Client: The target is a bacterial winged helix-turn-helix domain-containing protein: MITQQIGENAGKIWKVIDENGVMDIPGLTKETNLDEQQILLAIGWLSREGKICHFNIDNNWKVQLIY

The starting nanobody, numbered sequentially along its chain, is: QVKLQQSGGGLVQPGGSLRLSCAASESLPIRYLRGWYRQAPGNQRELVATINRNGRADYADSVKGRFTISRDNAKNTVYLQMNNLEPGDTAVYYCNLIAAREGGGLEEYWGQGTQVTVSS

Modelled complex:
């Protein structure tokens, strides 16, 4: 199911960010082998859970966990 | 109703040091992120450093090795120690609190800003 897959992908990117700290989308793509669309959906999932925040640094979109 | 009160800015010569402080008016929520941003005239506000509830710090490349973010949980206060300051560090510095709400979503709080000026 697409919804279940989005939630599982959210768990994958959470773990990668927890291990690496601040990440950008290309870094998440590389570490997870998910495409950008899957990563953006998973980020939305984490955003709804209040577990992730977003920055624009030097015109680069970056994300970091809120513990 | 959280309020962030900043202190510690000023004028300093290149190579000098300053320490910024930012106290929150009440206890922090169960999930949060503290940060420092800066904005020079004519530029967009940029992230300088963050520190999470677990104590992990992250820095912009331009300040790594020179700036240190730290916190005192008993005082609900976050600090930015700025060493080896350069003219390019001249900006208004803002502290930030991002707090997660129980039902999802985030609240963002900002300090009033403090001027840091690095000039010979």
């Amino acid at each position: 199911m697409i919804t279940q897959q989005i939630g599982e992908n959210a768990g994958k990117i959470w773990k990668v960010i927890d291990e690496n700290g601040v990440m950008d989308i290309p870094g998440l793509t590389k570490e997870t082998n998910l495409d950008e669309q899957q990563i953006l959906l998973a980020i939305g999932w984490l955003s709804r859970e209040g577990k992730i925040c977003h920055f624009n640094i030097d015109n680069n979109w970056k994300v970091q966990l809120i513990y | 109703q959280v309020k962030l009160q900043q202190s510690g800015g000023g004028l300093v010569q290149p190579g000098g040091s300053l320490r910024l402080s930012c106290a929150a008016s009440e206890s922090l929520p169960i999930r949060y992120l503290r940060g420092w941003y800066r904005q020079a005239p004519g530029n967009q506000r940029e992230l300088v450093a963050t520190i999470n509830r677990n104590g992990r710090a992250d820095y912009a490349d331009s300040v790594k090795g020179r700036f240190t973010i730290s916190r005192d949980n008993a005082k609900n206060t976050v600090y930015l120690q700025m060493n080896n300051l350069e003219p390019g560090d001249t900006a208004v510095y803002y502290c930030n609190l991002i707090a997660a709400r129980e039902g999802g979503g985030l609240e963002e709080y900002w300090g009033q800003g403090t001027q840091v000026t690095v000039s010979s």

Consultant: Every structure and change in binding discussed here is a prediction, not a measurement.

Client: Tell me whether mutating the binder's asparagine 54 to arginine makes binding better or worse.

Consultant: Better, by prediction, so this becomes the working design. This CDR2 residue still rests against target Tyr67, and its new positive charge forms a salt bridge with target Asp18, the likely source of the gain.

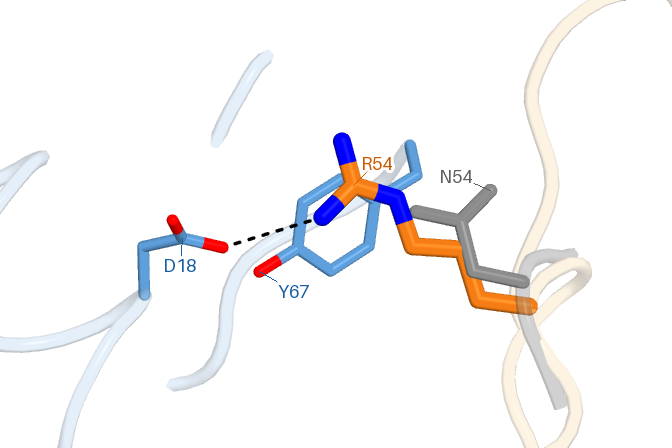
Asparagine 54 to arginine beside target Asp18 and Tyr67, with the old side chain gray, the new orange and target residues blue. Each close-up shows one of several predicted models, with close polar atoms joined by dashes; the discussion ignores those that don't recur across predictions.

Client: Could alanine 100 to asparagine, in CDR3, cost some grip?

Consultant: Yes, the predicted grip loosens. Alanine sits against target Gly50, where a larger, polar group may fit poorly, though no reliable pose emerges to show it.

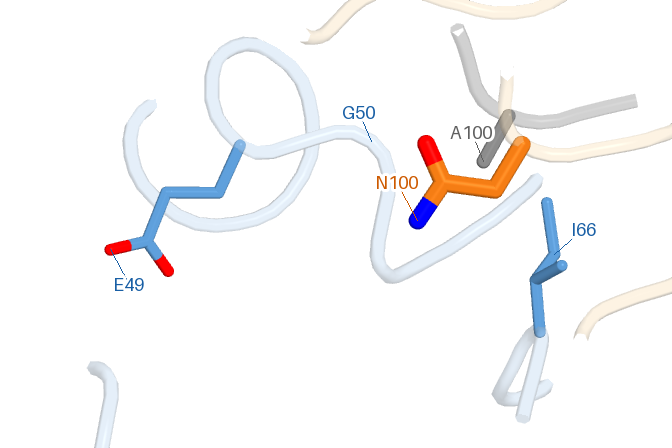
Alanine 100 to asparagine near target Glu49, Gly50 and Ile66.

Client: Are arginine 31 to alanine, threonine 50 to glutamine, arginine 56 to methionine and glycine 103 to aspartate tolerated together?

Consultant: No, much of the computed affinity is lost. The original residues hydrogen-bond to target Glu49, Gln64, Asn20 and Arg48, respectively. All four bonds are at risk, but the candidate's placement is uncertain.

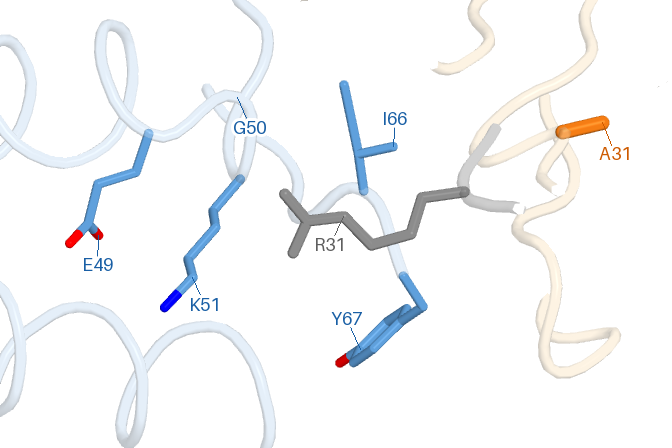
Arginine 31 to alanine, overlaid on the earlier pose near target Glu49, Lys51 and Tyr67.

Client: Does combining arginine 31 to aspartate, arginine 56 to threonine and glycine 104 to glutamine outperform the working design?

Consultant: No, it is predicted to underperform badly. In CDR1, Arg31 bonds to the target's Glu49 backbone and lies against Lys51 and Tyr67. A short aspartate may not reach them, but no dependable pose separates the three mutations.

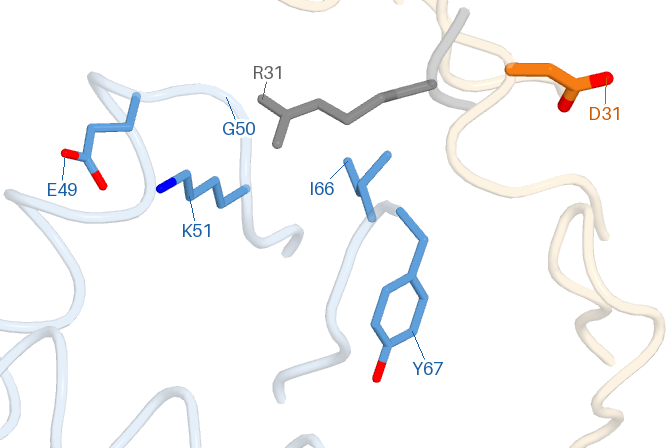
Arginine 31 to aspartate, overlaid on the earlier pose near target Glu49, Lys51 and Tyr67.

Client: Might a candidate with isoleucine 30 to valine, arginine 31 to phenylalanine, leucine 33 to methionine and arginine 54 to methionine bind more poorly?

Consultant: Yes, far poorer binding is expected. The new contacts are unclear, but uncharged methionine cannot keep the salt bridge to target Asp18, nor phenylalanine the side-chain hydrogen bond to target Glu49's backbone.

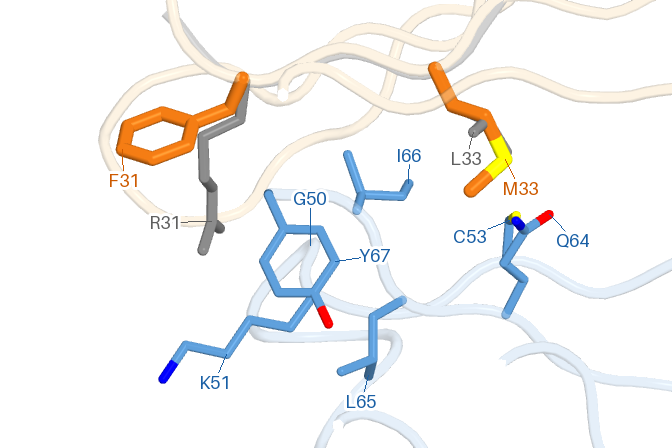
Arginine 31 to phenylalanine and leucine 33 to methionine, overlaid on the earlier pose near target Gln64 and Tyr67.

Client: Is binding better or worse with tyrosine 32 to histidine, leucine 33 to glycine and arginine 54 to isoleucine?

Consultant: Worse in the model, with no settled pose. Binder Tyr32 bonds to target Tyr67 through its backbone, which histidine could also do. Losing the side chains that meet target Gln64 and Asp18 seems likelier to matter.

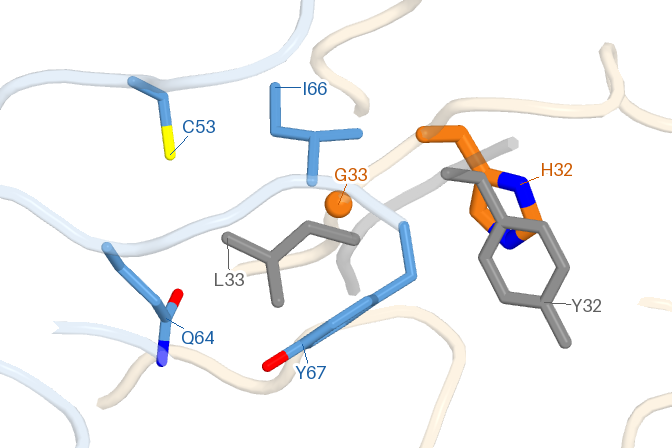
Leucine 33 to glycine and tyrosine 32 to histidine near target Gln64 and Tyr67.

Client: Could arginine 56 to valine alone weaken the hold?

Consultant: Yes, the modelled hold weakens sharply. Binder Arg56 hydrogen-bonds to the backbone of target Asn20. Without a trustworthy pose, losing that bond cannot be distinguished from a poor fit of branched valine in CDR2.

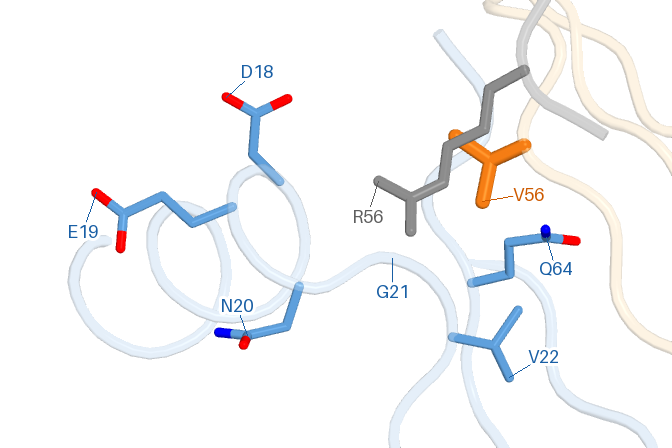
Arginine 56 to valine near target Asp18, Asn20 and Gln64.

Client: Does affinity survive leucine 33 to isoleucine, arginine 53 to serine, alanine 57 to threonine and aspartate 58 to leucine?

Consultant: Yes, predicted affinity even improves, and all four carry forward. Ile33 adds target Cys53, Phe55 and Ile66 to the existing Gln64 contact. Leu58 keeps target Val22 and trades a hydrogen bond with Gln64 for packing against Phe55 and Ile57. Ser53 and Thr57 only graze the target. Better hydrophobic coverage probably helps, though no mutation is isolated.

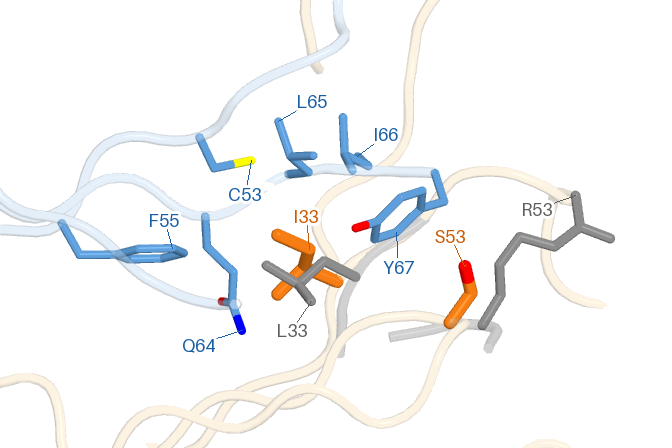
Leucine 33 to isoleucine and arginine 53 to serine near target Cys53, Phe55 and Tyr67.

Client: Is it correct that arginine 31 to isoleucine, isoleucine 33 to leucine, asparagine 52 to threonine and glycine 104 to histidine beat this new working design?

Consultant: Incorrect; predicted binding falls far short, and the pose is unresolved. The mutations may disturb binder Ile33's packing and Asn52's hydrogen bond to the backbone of target Leu65.

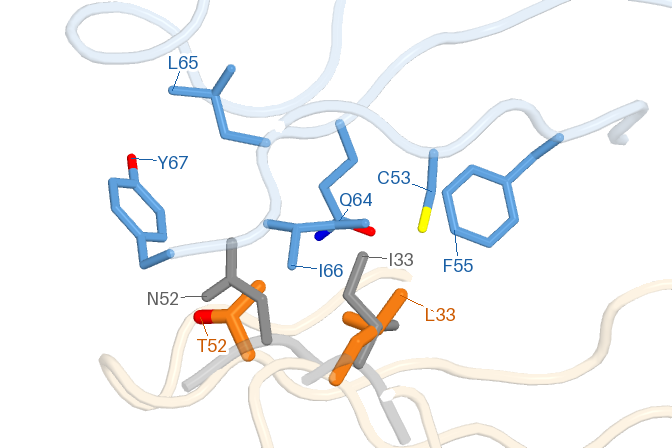
Isoleucine 33 to leucine and asparagine 52 to threonine near target Phe55, Leu65 and Tyr67.

Client: Might isoleucine 30 to tyrosine, arginine 54 to aspartate, arginine 56 to aspartate and glycine 104 to phenylalanine impair binding?

Consultant: Yes, much weaker binding is expected. Both arginines' bonds to target Asp18 disappear, and the incoming negative charges probably repel it. Phe104 gains packing against target Arg48, evidently without compensating.

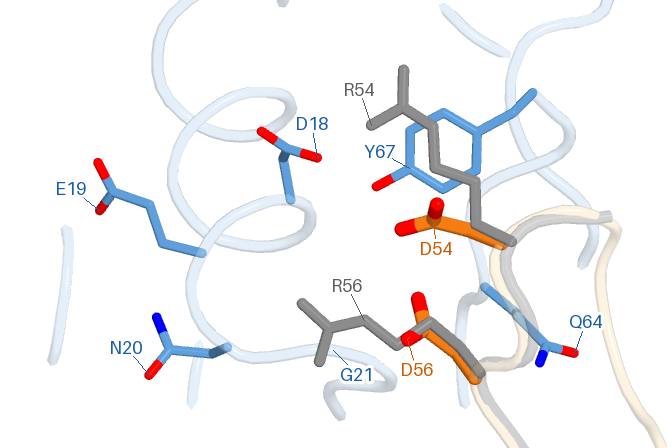
Arginines 54 and 56 to aspartate near target Asp18, Gln64 and Tyr67.

Client: Tell me whether leucine 58 to methionine helps or hurts.

Consultant: It hurts predicted binding greatly. Leucine fits against target Val22, Phe55 and Ile57, while the methionine candidate cannot be placed reliably. Both are hydrophobic, so shape seems to matter here.

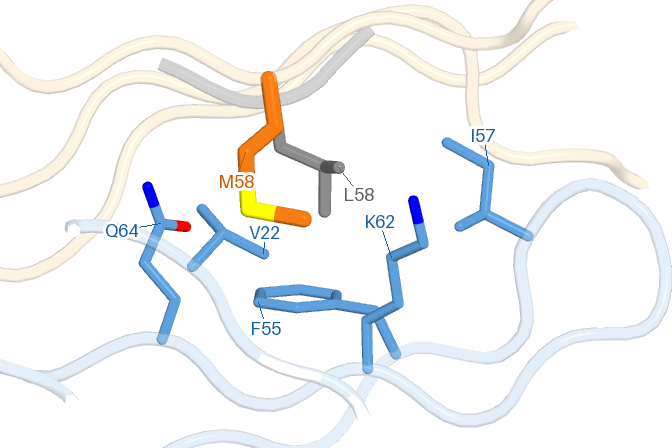
Leucine 58 to methionine, overlaid on the earlier pose near target Val22, Phe55 and Ile57.

Client: Could arginine 54 to glycine loosen the grip?

Consultant: Yes, the computed grip is far looser. The pose is uncertain, but glycine has no side chain to pair with target Asp18 or cover Tyr67. This single mutation supports the arginine's importance.

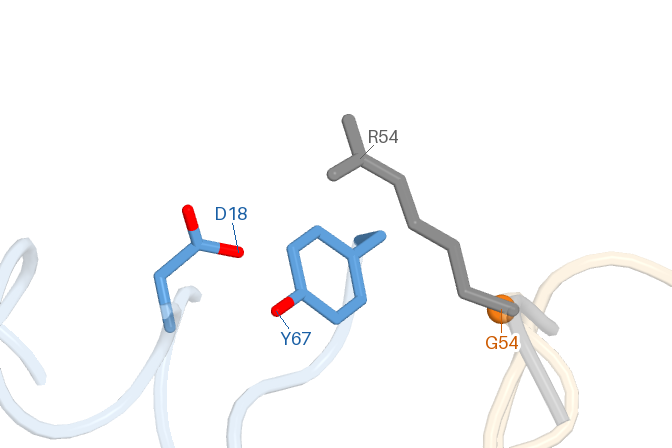
Arginine 54 to glycine, overlaid on the earlier pose near target Asp18 and Tyr67.

Client: Are proline 29 to serine, arginine 34 to tryptophan and arginine 56 to glycine tolerated?

Consultant: Yes, modelled affinity even rises, and all three join the working design. Positions 29 and 34 make no consistent target contact before or after. Gly56 gives up target Asp18 and Gly21 but keeps its backbone bond to Gln64. The contacts don't explain the gain, although Arg56 proves dispensable in this combination.

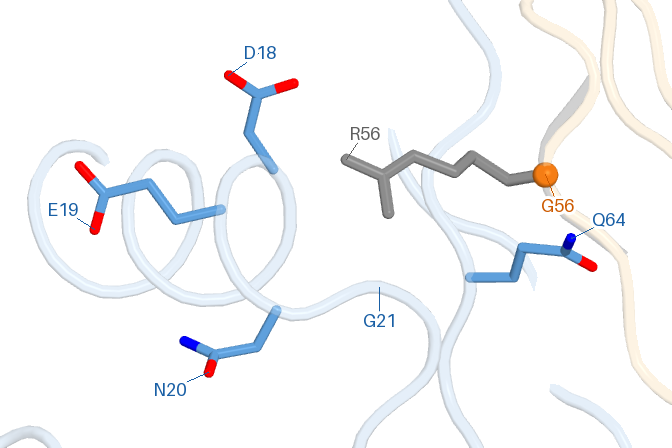
Arginine 56 to glycine near target Asp18, Gly21 and Gln64.

Client: Do isoleucine 33 to phenylalanine, asparagine 52 to threonine, isoleucine 98 to valine and glycine 104 to asparagine improve on that?

Consultant: No, predicted binding is far worse. Each position loses something on the target: 33 its contact with Ile66, 52 its bond to Leu65, 98 its contact with Phe55, and 104 its backbone bond to Gly50. These losses may add up.

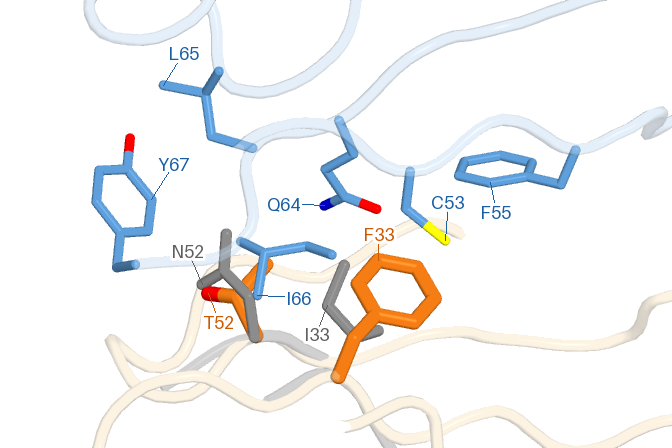
Isoleucine 33 to phenylalanine and asparagine 52 to threonine near target Phe55, Leu65 and Ile66.

Client: Might serine 53 to asparagine, arginine 54 to glycine and threonine 57 to alanine give poorer binding?

Consultant: Yes, poorer binding is expected. Asn53 packs more closely against target Tyr67, but Gly54 only brushes it and loses the Asp18 salt bridge, probably the greater effect.

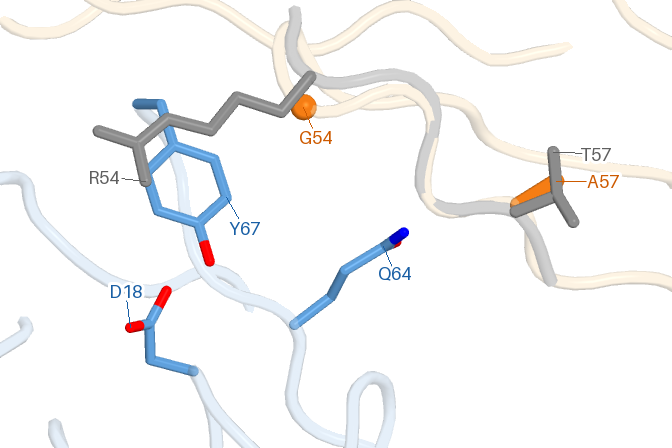
Arginine 54 to glycine and threonine 57 to alanine near target Asp18, Gln64 and Tyr67.

Client: Does alanine 99 to leucine leave binding better or worse?

Consultant: Better, as computed, so the mutation is kept. Either residue only skims target Ile66, but neighboring binder Ala100 now packs against it. The benefit may be indirect, through a shift in CDR3.

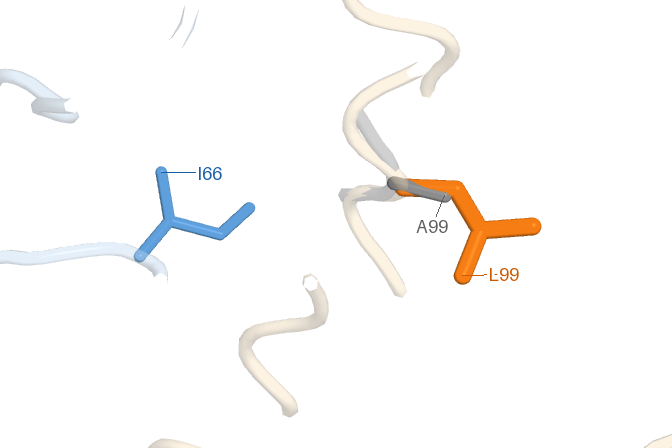
Alanine 99 to leucine near target Ile66.

Client: Could isoleucine 33 to leucine, glycine 56 to arginine, threonine 57 to alanine and leucine 106 to valine cost grip?

Consultant: Yes, the predicted loss is large. Leu33 no longer packs against target Gln64 and Ile66, Val106 loses a light contact, and binder Ile98 leaves target Phe55. Added hydrogen bonds, including Arg56's to target Asp18, apparently cannot replace that packing.

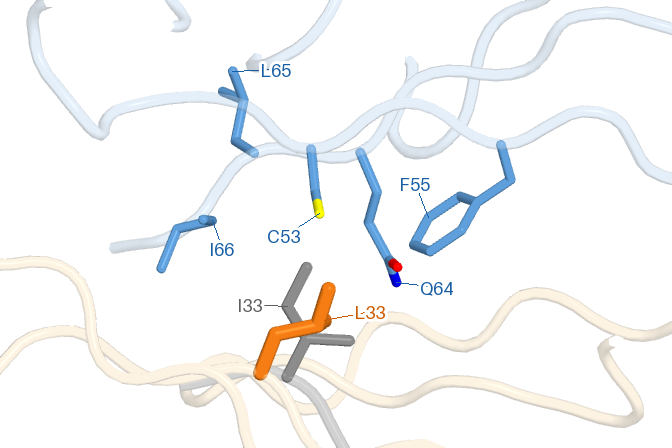
Isoleucine 33 to leucine near target Phe55, Gln64 and Ile66.

Client: Is affinity preserved with isoleucine 33 to glutamine, serine 53 to lysine, isoleucine 98 to proline and glycine 103 to aspartate?

Consultant: No, computed affinity drops steeply, and no convincing pose remains. Both isoleucines cover target Cys53 and Phe55. Polar glutamine probably suits that patch poorly, and proline may distort the binder's backbone.

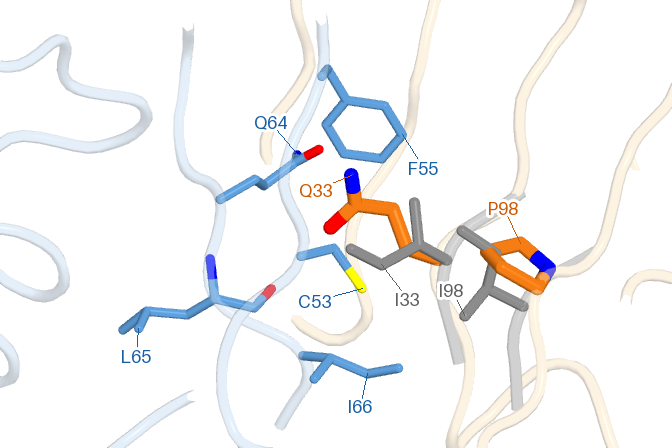
Isoleucine 33 to glutamine and isoleucine 98 to proline, overlaid on the earlier pose near target Cys53 and Phe55.

Client: Is it correct that threonine 50 to aspartate, asparagine 52 to phenylalanine, leucine 58 to valine and isoleucine 98 to phenylalanine outperform the working design?

Consultant: Incorrect; the prediction is far worse. The binder adopts a different pose, and these positions abandon target Phe55, Gln64 and Leu65. Phe52 lands by target Met23, and Asp50 sits near the like charge of target Asp24.

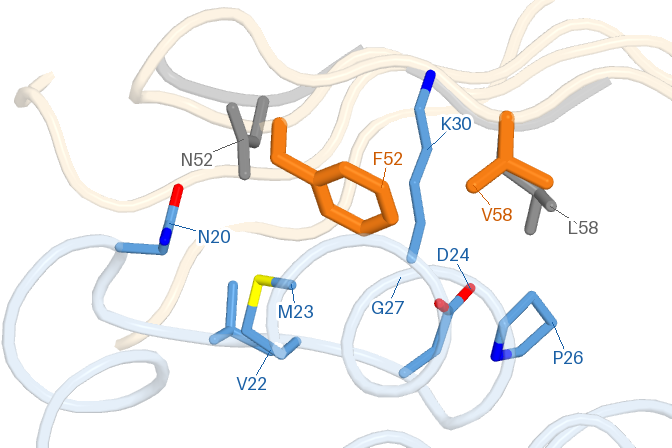
Asparagine 52 to phenylalanine and leucine 58 to valine near target Met23, Asp24 and Pro26, with the old binder overlaid on the new pose.

Client: Which design is best overall?

Consultant: The working design with Ser29, Ile33, Trp34, Ser53, Arg54, Gly56, Thr57, Leu58 and Leu99, predicted to bind far better than the start: QVKLQQSGGGLVQPGGSLRLSCAASESLSIRYIWGWYRQAPGNQRELVATINSRGGTLYADSVKGRFTISRDNAKNTVYLQMNNLEPGDTAVYYCNLILAREGGGLEEYWGQGTQVTVSS

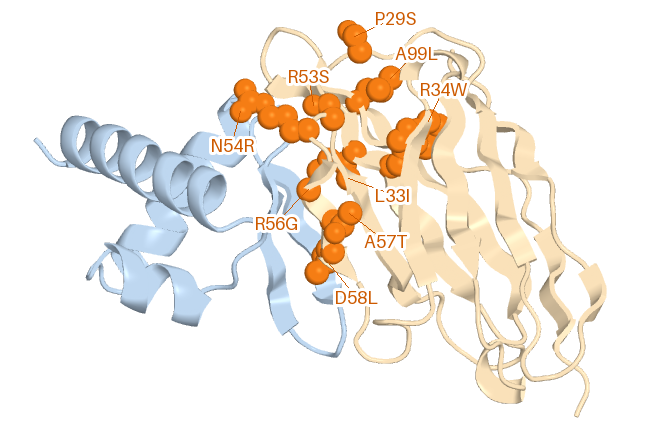
The final complex, with the target pale blue, the binder pale orange and side chains that differ from the start as orange spheres.

Client: What does this target want from a binder?

Consultant: The predictions favor branched hydrophobic side chains around target Phe55: binder Ile33 and Ile98 toward target Cys53, and binder Leu58 and framework Leu47 toward target Ile57. They also favor a positive Arg54 opposite target Asp18, with binder Arg31, Asn52 and Arg54 gathered around target Tyr67. Small polar Thr50 and Asn52 supply hydrogen bonds to target Gln64 and Leu65, while the backbones of Gly56 and Gly103 bond to target Gln64 and Arg48.

They disfavor removing the binder's Arg54, or introducing valine at 56, methionine at 58 or asparagine at 100. Acidic residues facing target Asp18 and replacements for binder Arg31, Ile33, Asn52 or Ile98 also look unfavorable, although that evidence comes only from combined mutations.